# Shaping a minibinder against a Bacillales N-acetyltransferase domain

The target was an N-acetyltransferase domain-containing protein from Bacillales.

Target sequence: MGRNNLNIVSLERATIPDAEAIFNMQVKAFMPLMEKYKDYDINPANETIDRVVSRITNPQGIFYKILLDTKLVGGIRIFWKEDVHFWISPMFISPTHQGQGIAKKAILLVEESFPQAISWELATILEEERNCHLYEKMGYIQTGEKRRINDNTTLVFYKKSV

Starting minibinder: MEKLKLILTDYNPYFETVDYEAYFIRREGDTLFFKMPVAGNKSKTQEIPYTIEQIESSPDLRLEKI

Predicted starting complex, target first:
Amino acid sequence: MGRNNLNIVSLERATIPDAEAIFNMQVKAFMPLMEKYKDYDINPANETIDRVVSRITNPQGIFYKILLDTKLVGGIRIFWKEDVHFWISPMFISPTHQGQGIAKKAILLVEESFPQAISWELATILEEERNCHLYEKMGYIQTGEKRRINDNTTLVFYKKSV
Amino acid sequence: MEKLKLILTDYNPYFETVDYEAYFIRREGDTLFFKMPVAGNKSKTQEIPYTIEQIESSPDLRLEKI
């Protein structure tokens, strides 16, 4: 490869050989949030590799690798209901690549890949304001549903109607 | 002859847990093959393979007798 880096974000379906790398990156990406918000029962950093494998192999969803050029830099998993109601969970970017607009590009690519979608939903921590701001800028609207996890942590839900 | 189905659970702590059903077709060695509808096309089916080890080790797969 004698060419310059182009910094192109792309998605590729994960397969079982990818599971360990995805699992390790998922843990690394979510661990700081788990320590900050203490959401141990619901935090993706506490999931097992067997659950990552299950999600990779379940055909009623897709676990995408997020690539920057050819490098794995994150993951974005979708699943659906009635083939038109979609959820994004989990989504993560490697800590060393956060803050570069990669999450925004990954979400756009997923939305573009499913033009039949009527809605996209996701959940996030209310107190992590930059993530809420990201989703709101992308056209997601809080549904009004909230789930108090602990004294400092509230789970909120966002929906984008297409 | 016993009929079997595979329950695939999409566990999610934020949203409702969803169970999908796939129906046993055949066994080849230690691999079981199941069929289920293709997402977005109810008239088509797909085959999905799982080894016995995968089913036994997964928190999200279980066999049920029909």

All structures here were predicted, and every binding outcome was computed from them rather than measured.

## 1. F15→N

Binder loop residue F15 lay against target W87, L122, A123 and F157. Replacing it with asparagine was predicted to improve binding, and the variant became the current lead. N15 only grazed target R147, but the binder shifted, bringing its P13 against W87 and L122. Removing the bulky ring may have let the loop settle differently.

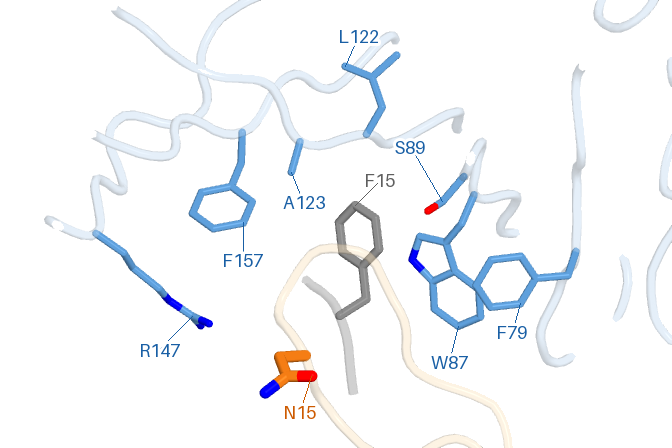
F15→N near target W87, L122, A123 and F157, with the old side chain gray, the new one orange and target residues blue. Here and below, any dashes link polar atoms that lie close in one sampled model; the text goes by what most predictions agree on, which may be fewer bonds.

## 2. Y14→P

In the same loop, Y14 contacted target E121, E145 and F157, hydrogen-bonding to E121 and, through its backbone, to R147. The proline variant, modelled with the target, seemed a far weaker binder. P14 kept the backbone bond and met R147, L155 and F157, but binder P13 left target L122 and A123. These new contacts apparently could not replace tyrosine's reach and hydroxyl here.

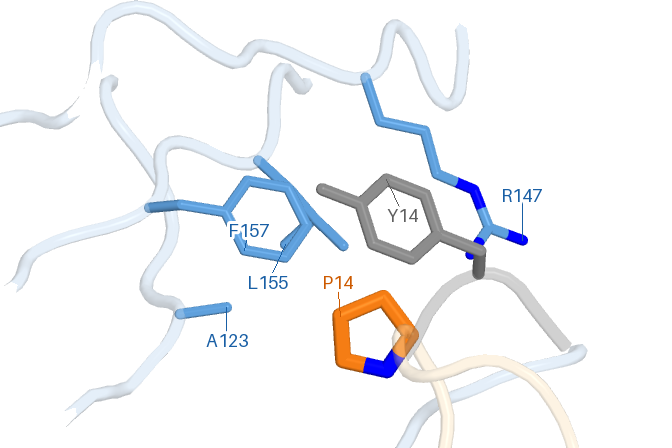
Y14→P near target R147, L155 and F157, with the old binder overlaid on the new pose.

## 3. E16→P

Loop residue E16 had no persistent target contact. Versus the current lead, the proline variant was expected to bind much more weakly. P16 reached target W87, but the binder moved and its N12 and P13 lost that tryptophan. Proline restricts the backbone, which may have suited this version of the loop poorly.

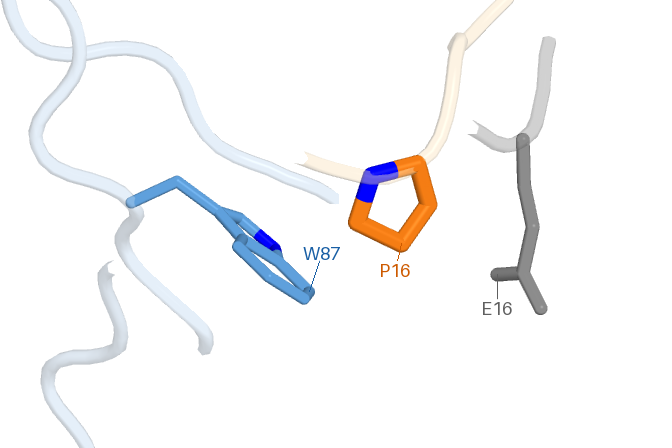
E16→P beside target W87.

## 4. N12→S + E16→P

Loop residue N12 rested on target F79 and W87, while E16 had no lasting partner. The computed verdict on the pair was detrimental. S12 kept only F79, and P16 made no stable contact. The pose shifted, drawing binder P13 off target W87, L122 and A123, a plausible cost.

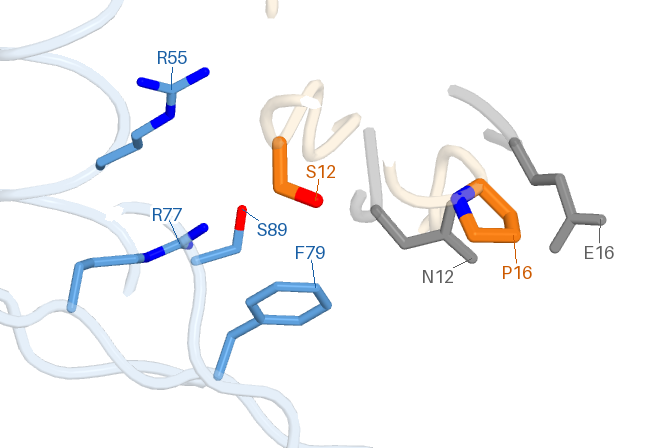
N12→S + E16→P with target R55, R77, F79 and S89, the old binder overlaid on the new pose.

## 5. N12→S + A39→P

N12 touched target F79 and W87, and A39, in another binder loop, touched W80. Against the current lead, the double mutant was predicted to be far worse. S12 hydrogen-bonded to target S89 and P39 retained W80, but binder P13 again left W87, L122 and A123. The added bond evidently did not offset the rearrangement.

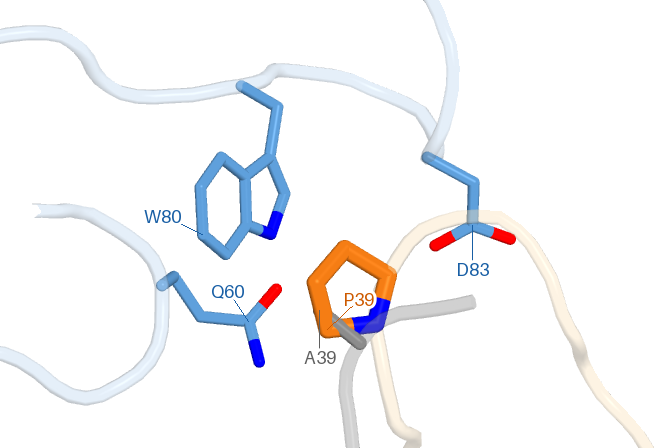
A39→P near target Q60, W80 and D83.

## 6. A39→P

This step changed only A39, the loop residue against target W80. The modelled variant seemed no different as a binder and was not kept. P39 preserved that contact, although backbone bonds to target K81 and Q60 disappeared elsewhere. The previous step's loss therefore probably arose from S12 or from the combination.

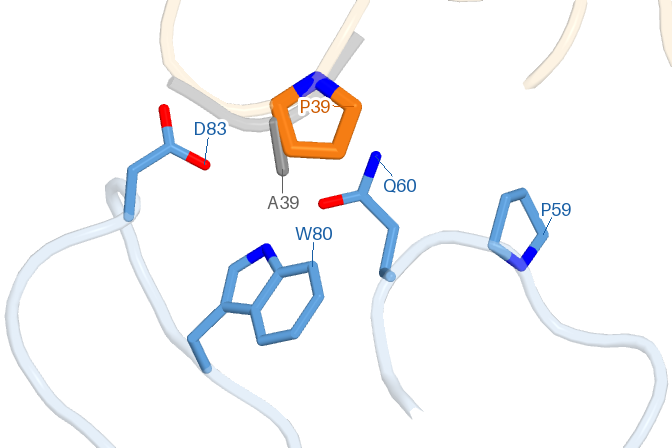
A39→P with target P59, Q60, W80 and D83.

## 7. N12→I + N15→R + G40→Y

Among these loop residues, N12 contacted target F79 and W87, N15 brushed R147, and the G40 backbone bonded to D83. Versus the current lead, the triple mutant was predicted to be the weaker binder. I12 kept F79, R15 reached W87 and F157, and Y40 traded the D83 bond for W80, F86 and F114. The larger side chains may have displaced the binder, whose P13 lost target W87 and L122, but no single mutation could be blamed.

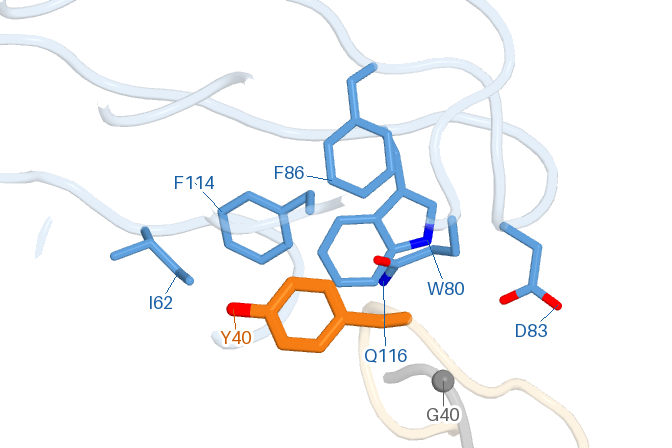
G40→Y near target W80, D83, F86 and F114.

## 8. D10→N + N12→S + Y14→P

D10, on the binder's first strand, formed a salt bridge with target R77 and touched F79. N12 lay on F79 and W87, and Y14 engaged E121, E145, R147 and F157. The computed verdict was beneficial, making this variant the current lead.

N10 hydrogen-bonded to target N58, R77 and the Q60 backbone; unlike a carboxylate, its amide can both donate and accept hydrogen bonds. S12 bonded to target S89, P14 met R147, L155 and F157, and binder Y11 gained backbone bonds to R55 and R77. This network may have outweighed the packing that binder P13 again lost. Since P14 alone had fared badly, context clearly mattered, though the credit could not be divided.

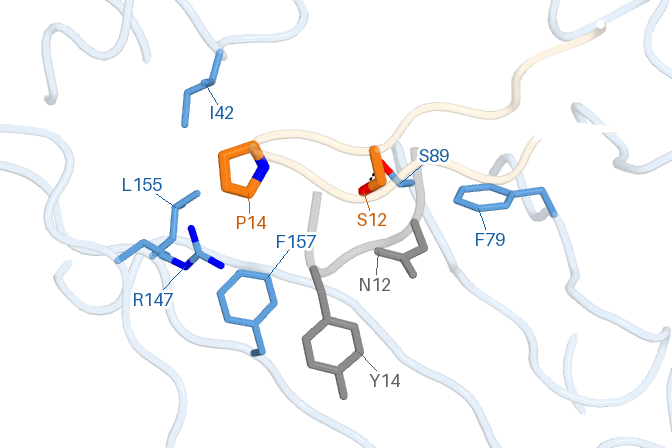
Y14→P + N12→S near target F79, S89, L155 and F157, with the old binder overlaid on the new pose.

## 9. I48→V

I48, on the binder's fourth strand, leaned on target P59. Valine was predicted to be equivalent and was not adopted. It kept the contact, suggesting that a smaller branched hydrophobe sufficed.

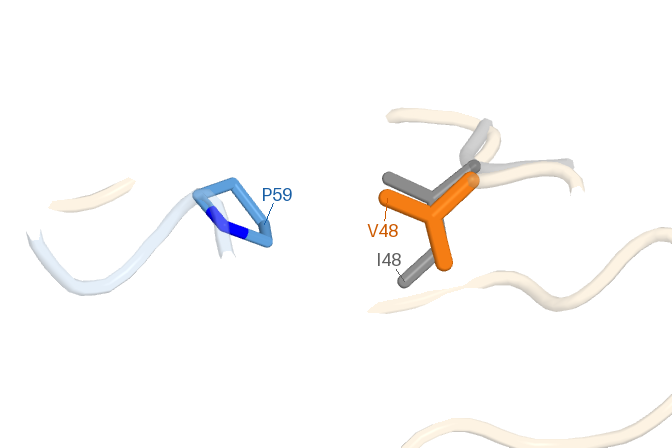
I48→V beside target P59.

## 10. E16→N + I48→K

Loop residue E16 now touched target W87, and strand residue I48 touched target P59. In the modelled complex, the variant seemed a weaker binder. N16 retained W87, but K48 found no lasting partner, and binder Q46 also left target P59. A charged, flexible lysine may cover that nonpolar ring poorly, although it was not tested alone.

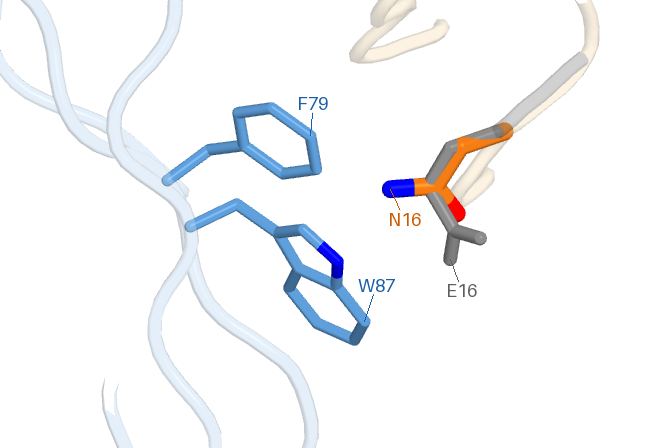
E16→N near target F79 and W87.

## 11. A39→P

In the current lead, loop residue A39 still rested on target W80. The proline variant was expected to bind about equally well and was set aside. P39 held W80, and binder N15 gained a hydrogen bond to target R147. Either small nonpolar side chain seemed adequate against the indole ring.

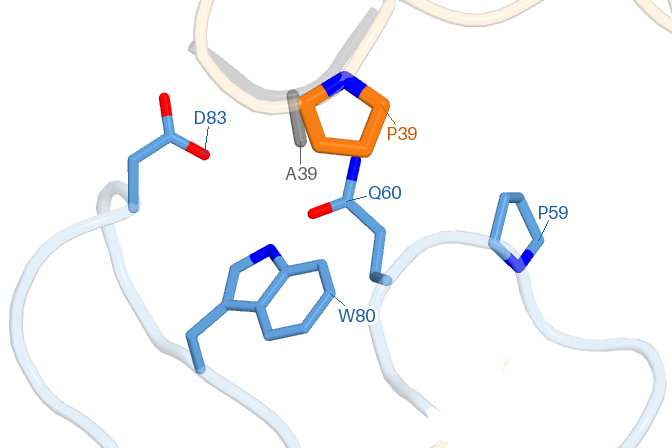
A39→P among target P59, Q60, W80 and D83.

## 12. S57→H

S57, in the binder's helix, only skimmed target D50. The computed verdict on histidine was inconsequential, and serine stayed. H57 was just as marginal, probably because the position lay at the rim of the interface.

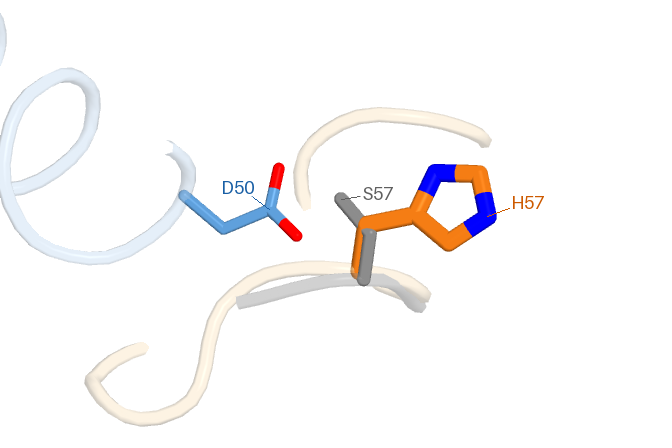
S57→H beside target D50.

## 13. Y11→I + Y20→L

Loop residue Y11 lay against target R51, with backbone bonds to R55 and R77. Y20, on the second strand, touched target Q60 and hydrogen-bonded to the W80 backbone. The pair was predicted to be far worse than the current lead. No reliable pose emerged, so new contacts could not be assigned. Losing the flat rings and their hydroxyls may have removed anchors, but the two effects were inseparable.

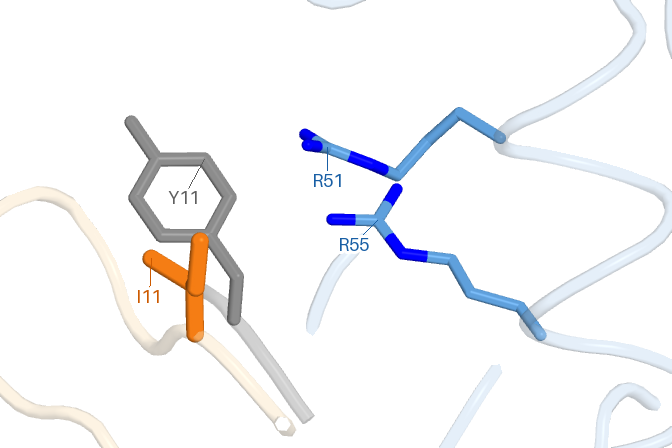
Y11→I with target R51 and R55.

## 14. D60→N

Binder loop residue D60 formed a salt bridge with R51 and touched S54, both on a target helix. The modelled asparagine variant seemed a much weaker binder, and its placement was uncertain. Asparagine keeps roughly aspartate's shape but lacks its charge, so the salt bridge was probably important.

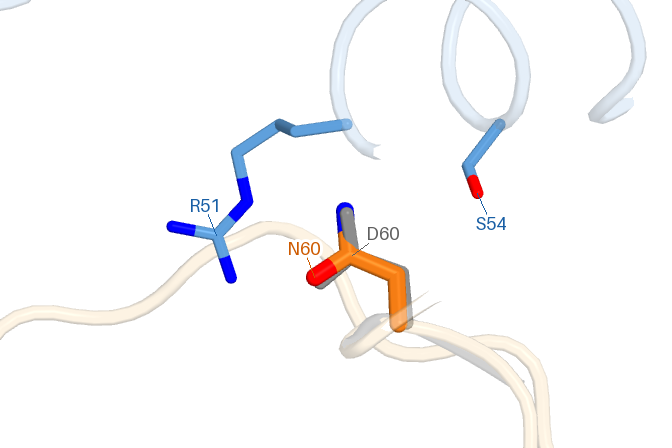
D60→N near target R51 and S54, with the variant overlaid on the earlier design's pose.

## 15. M36→K + I48→L

M36 and I48, on the binder's third and fourth strands, both contacted target P59. Versus the current lead, the variant was predicted to bind far more weakly. Both replacements still reached that proline, but binder Q46 lost it and A39 lost target W80. Added charge or altered branching may have disturbed the fit, though the contacts hardly explained so large a drop.

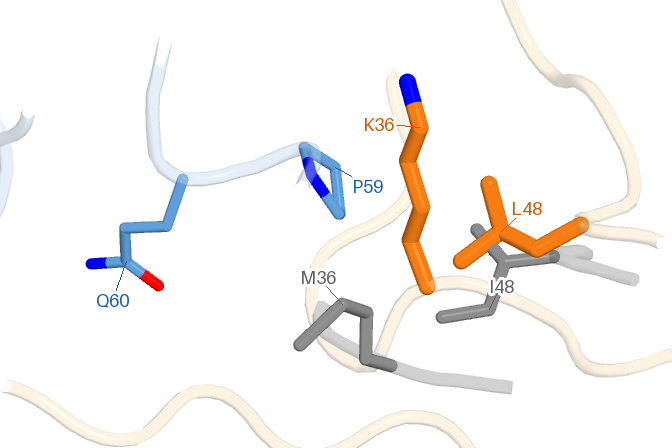
M36→K + I48→L near target P59 and Q60.

## 16. P13→S + Y20→F

Loop residue P13 rested on target I42, while strand residue Y20 touched Q60 and bonded to the W80 backbone. The computed verdict was strongly detrimental. S13 moved to target F157, F20 kept Q60 but had no hydroxyl for W80, and binder Y11 lost target R51 and R55. A looser loop, the missing bond or both could have been responsible.

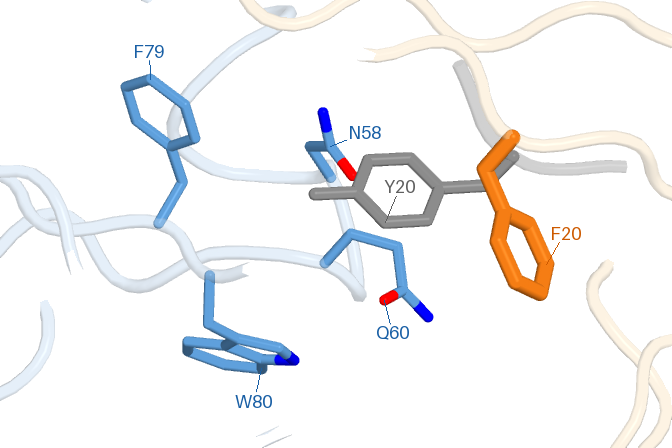
Y20→F near target N58, Q60, F79 and W80.

## 17. P13→G

Here P13, the loop's contact with target I42, was changed alone. Glycine was predicted to be far worse. G13 merely brushed target F157, while binder Y11 lost its bonds to R55 and R77, and S12 its bond to S89. Proline's rigid ring probably both supplied packing and held its neighbors in position.

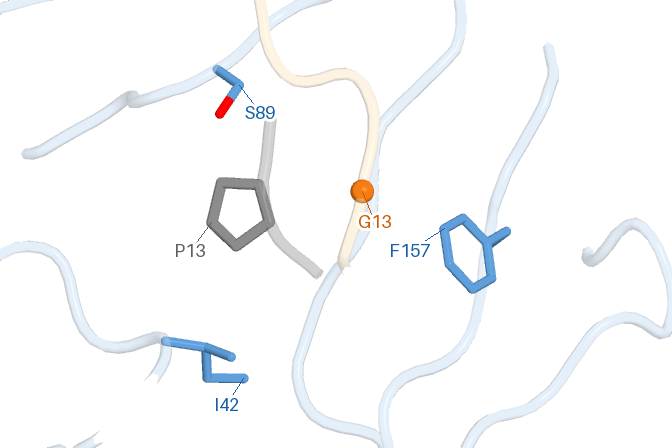
P13→G near target I42, S89 and F157.

## 18. E16→P + A39→P

These loop residues each touched a target tryptophan, E16 at W87 and A39 at W80. Modelled with the target, the double mutant seemed a stronger binder and became the current lead. Both prolines kept those contacts, while binder S12 gained a bond to target R77 and P14 reached A123. P39 alone had been neutral, pointing to P16 or the pairing. The loop remodelled in step 8 may have accommodated a rigidity that suited its predecessor poorly.

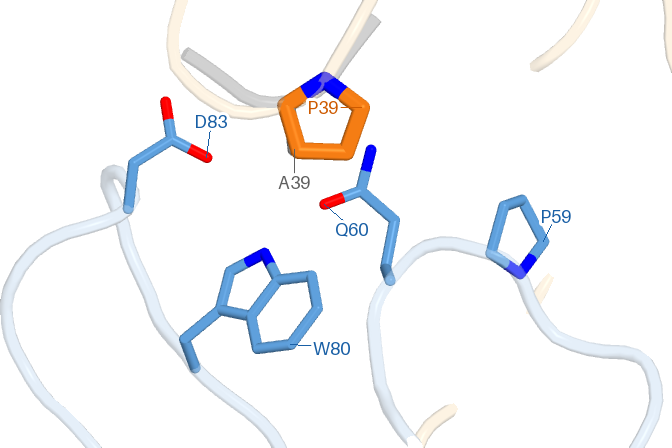
A39→P alongside target P59, Q60, W80 and D83.

## 19. N10→E + P39→A

Strand residue N10 bonded to target N58, R77 and the Q60 backbone and touched F79; loop residue P39 lay on W80. Versus the current lead, the variant was expected to be a far weaker binder. A39 retained W80. E10 kept N58 and F79 and formed a salt bridge with R77, but lost Q60, and binder S12 lost its R77 bond. The longer, charged side chain may have upset this network, although reverting P39 could also have contributed.

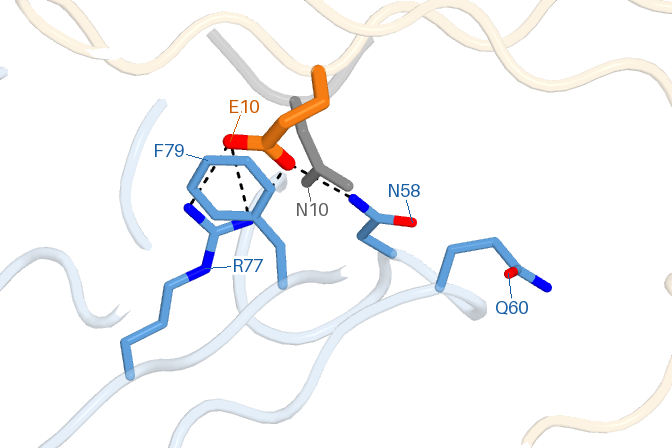
N10→E near target N58, Q60, R77 and F79.

## The resulting design

The best design came from step 18 and carried D10→N + N12→S + Y14→P + F15→N + E16→P + A39→P. It was predicted to bind far better than the start, with a confidently modelled interface.

Final sequence: MEKLKLILTNYSPPNPTVDYEAYFIRREGDTLFFKMPVPGNKSKTQEIPYTIEQIESSPDLRLEKI

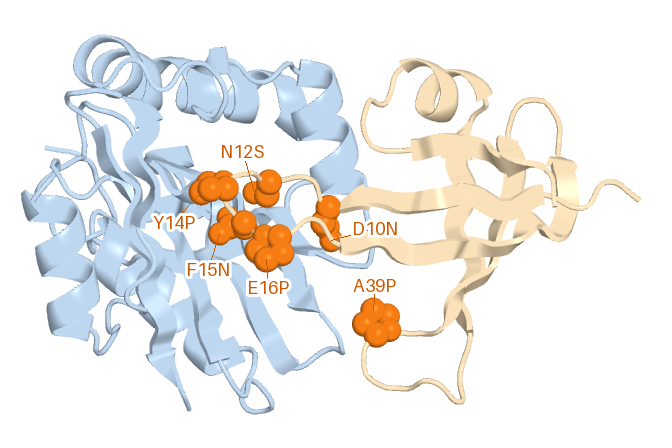
The final complex, with the target pale blue, the binder pale orange and side chains differing from the start as orange spheres.

## What this target wants

The predictions favored a compact, proline-rich binder loop across the target's strands. Small polar residues supplied its hydrogen bonds: N10 to target N58, Q60 and R77, S12 to R77 and S89, and N15 to S89. Prolines supplied packing: P13 on target I42, P14 on A123, L155 and F157, and P16 on W87. S12, P14 and P16 helped only as parts of particular combinations.

Elsewhere, the models favored a negative charge at binder position 60 facing target R51, tyrosines at 11 and 20 (changed only alongside other mutations), and nonpolar residues at 36 and 48 near target P59 and Q60. Valine at 48 and histidine at 57 were tolerated, as was either alanine or proline at 39 before P16 was introduced.

Above all, the predictions argued against neutralizing binder D60 or replacing P13 with glycine, and favored asparagine over phenylalanine at 15. More tentatively, they disfavored glutamate at 10, lysine at 36 or 48, and the loss of Y20's hydroxyl.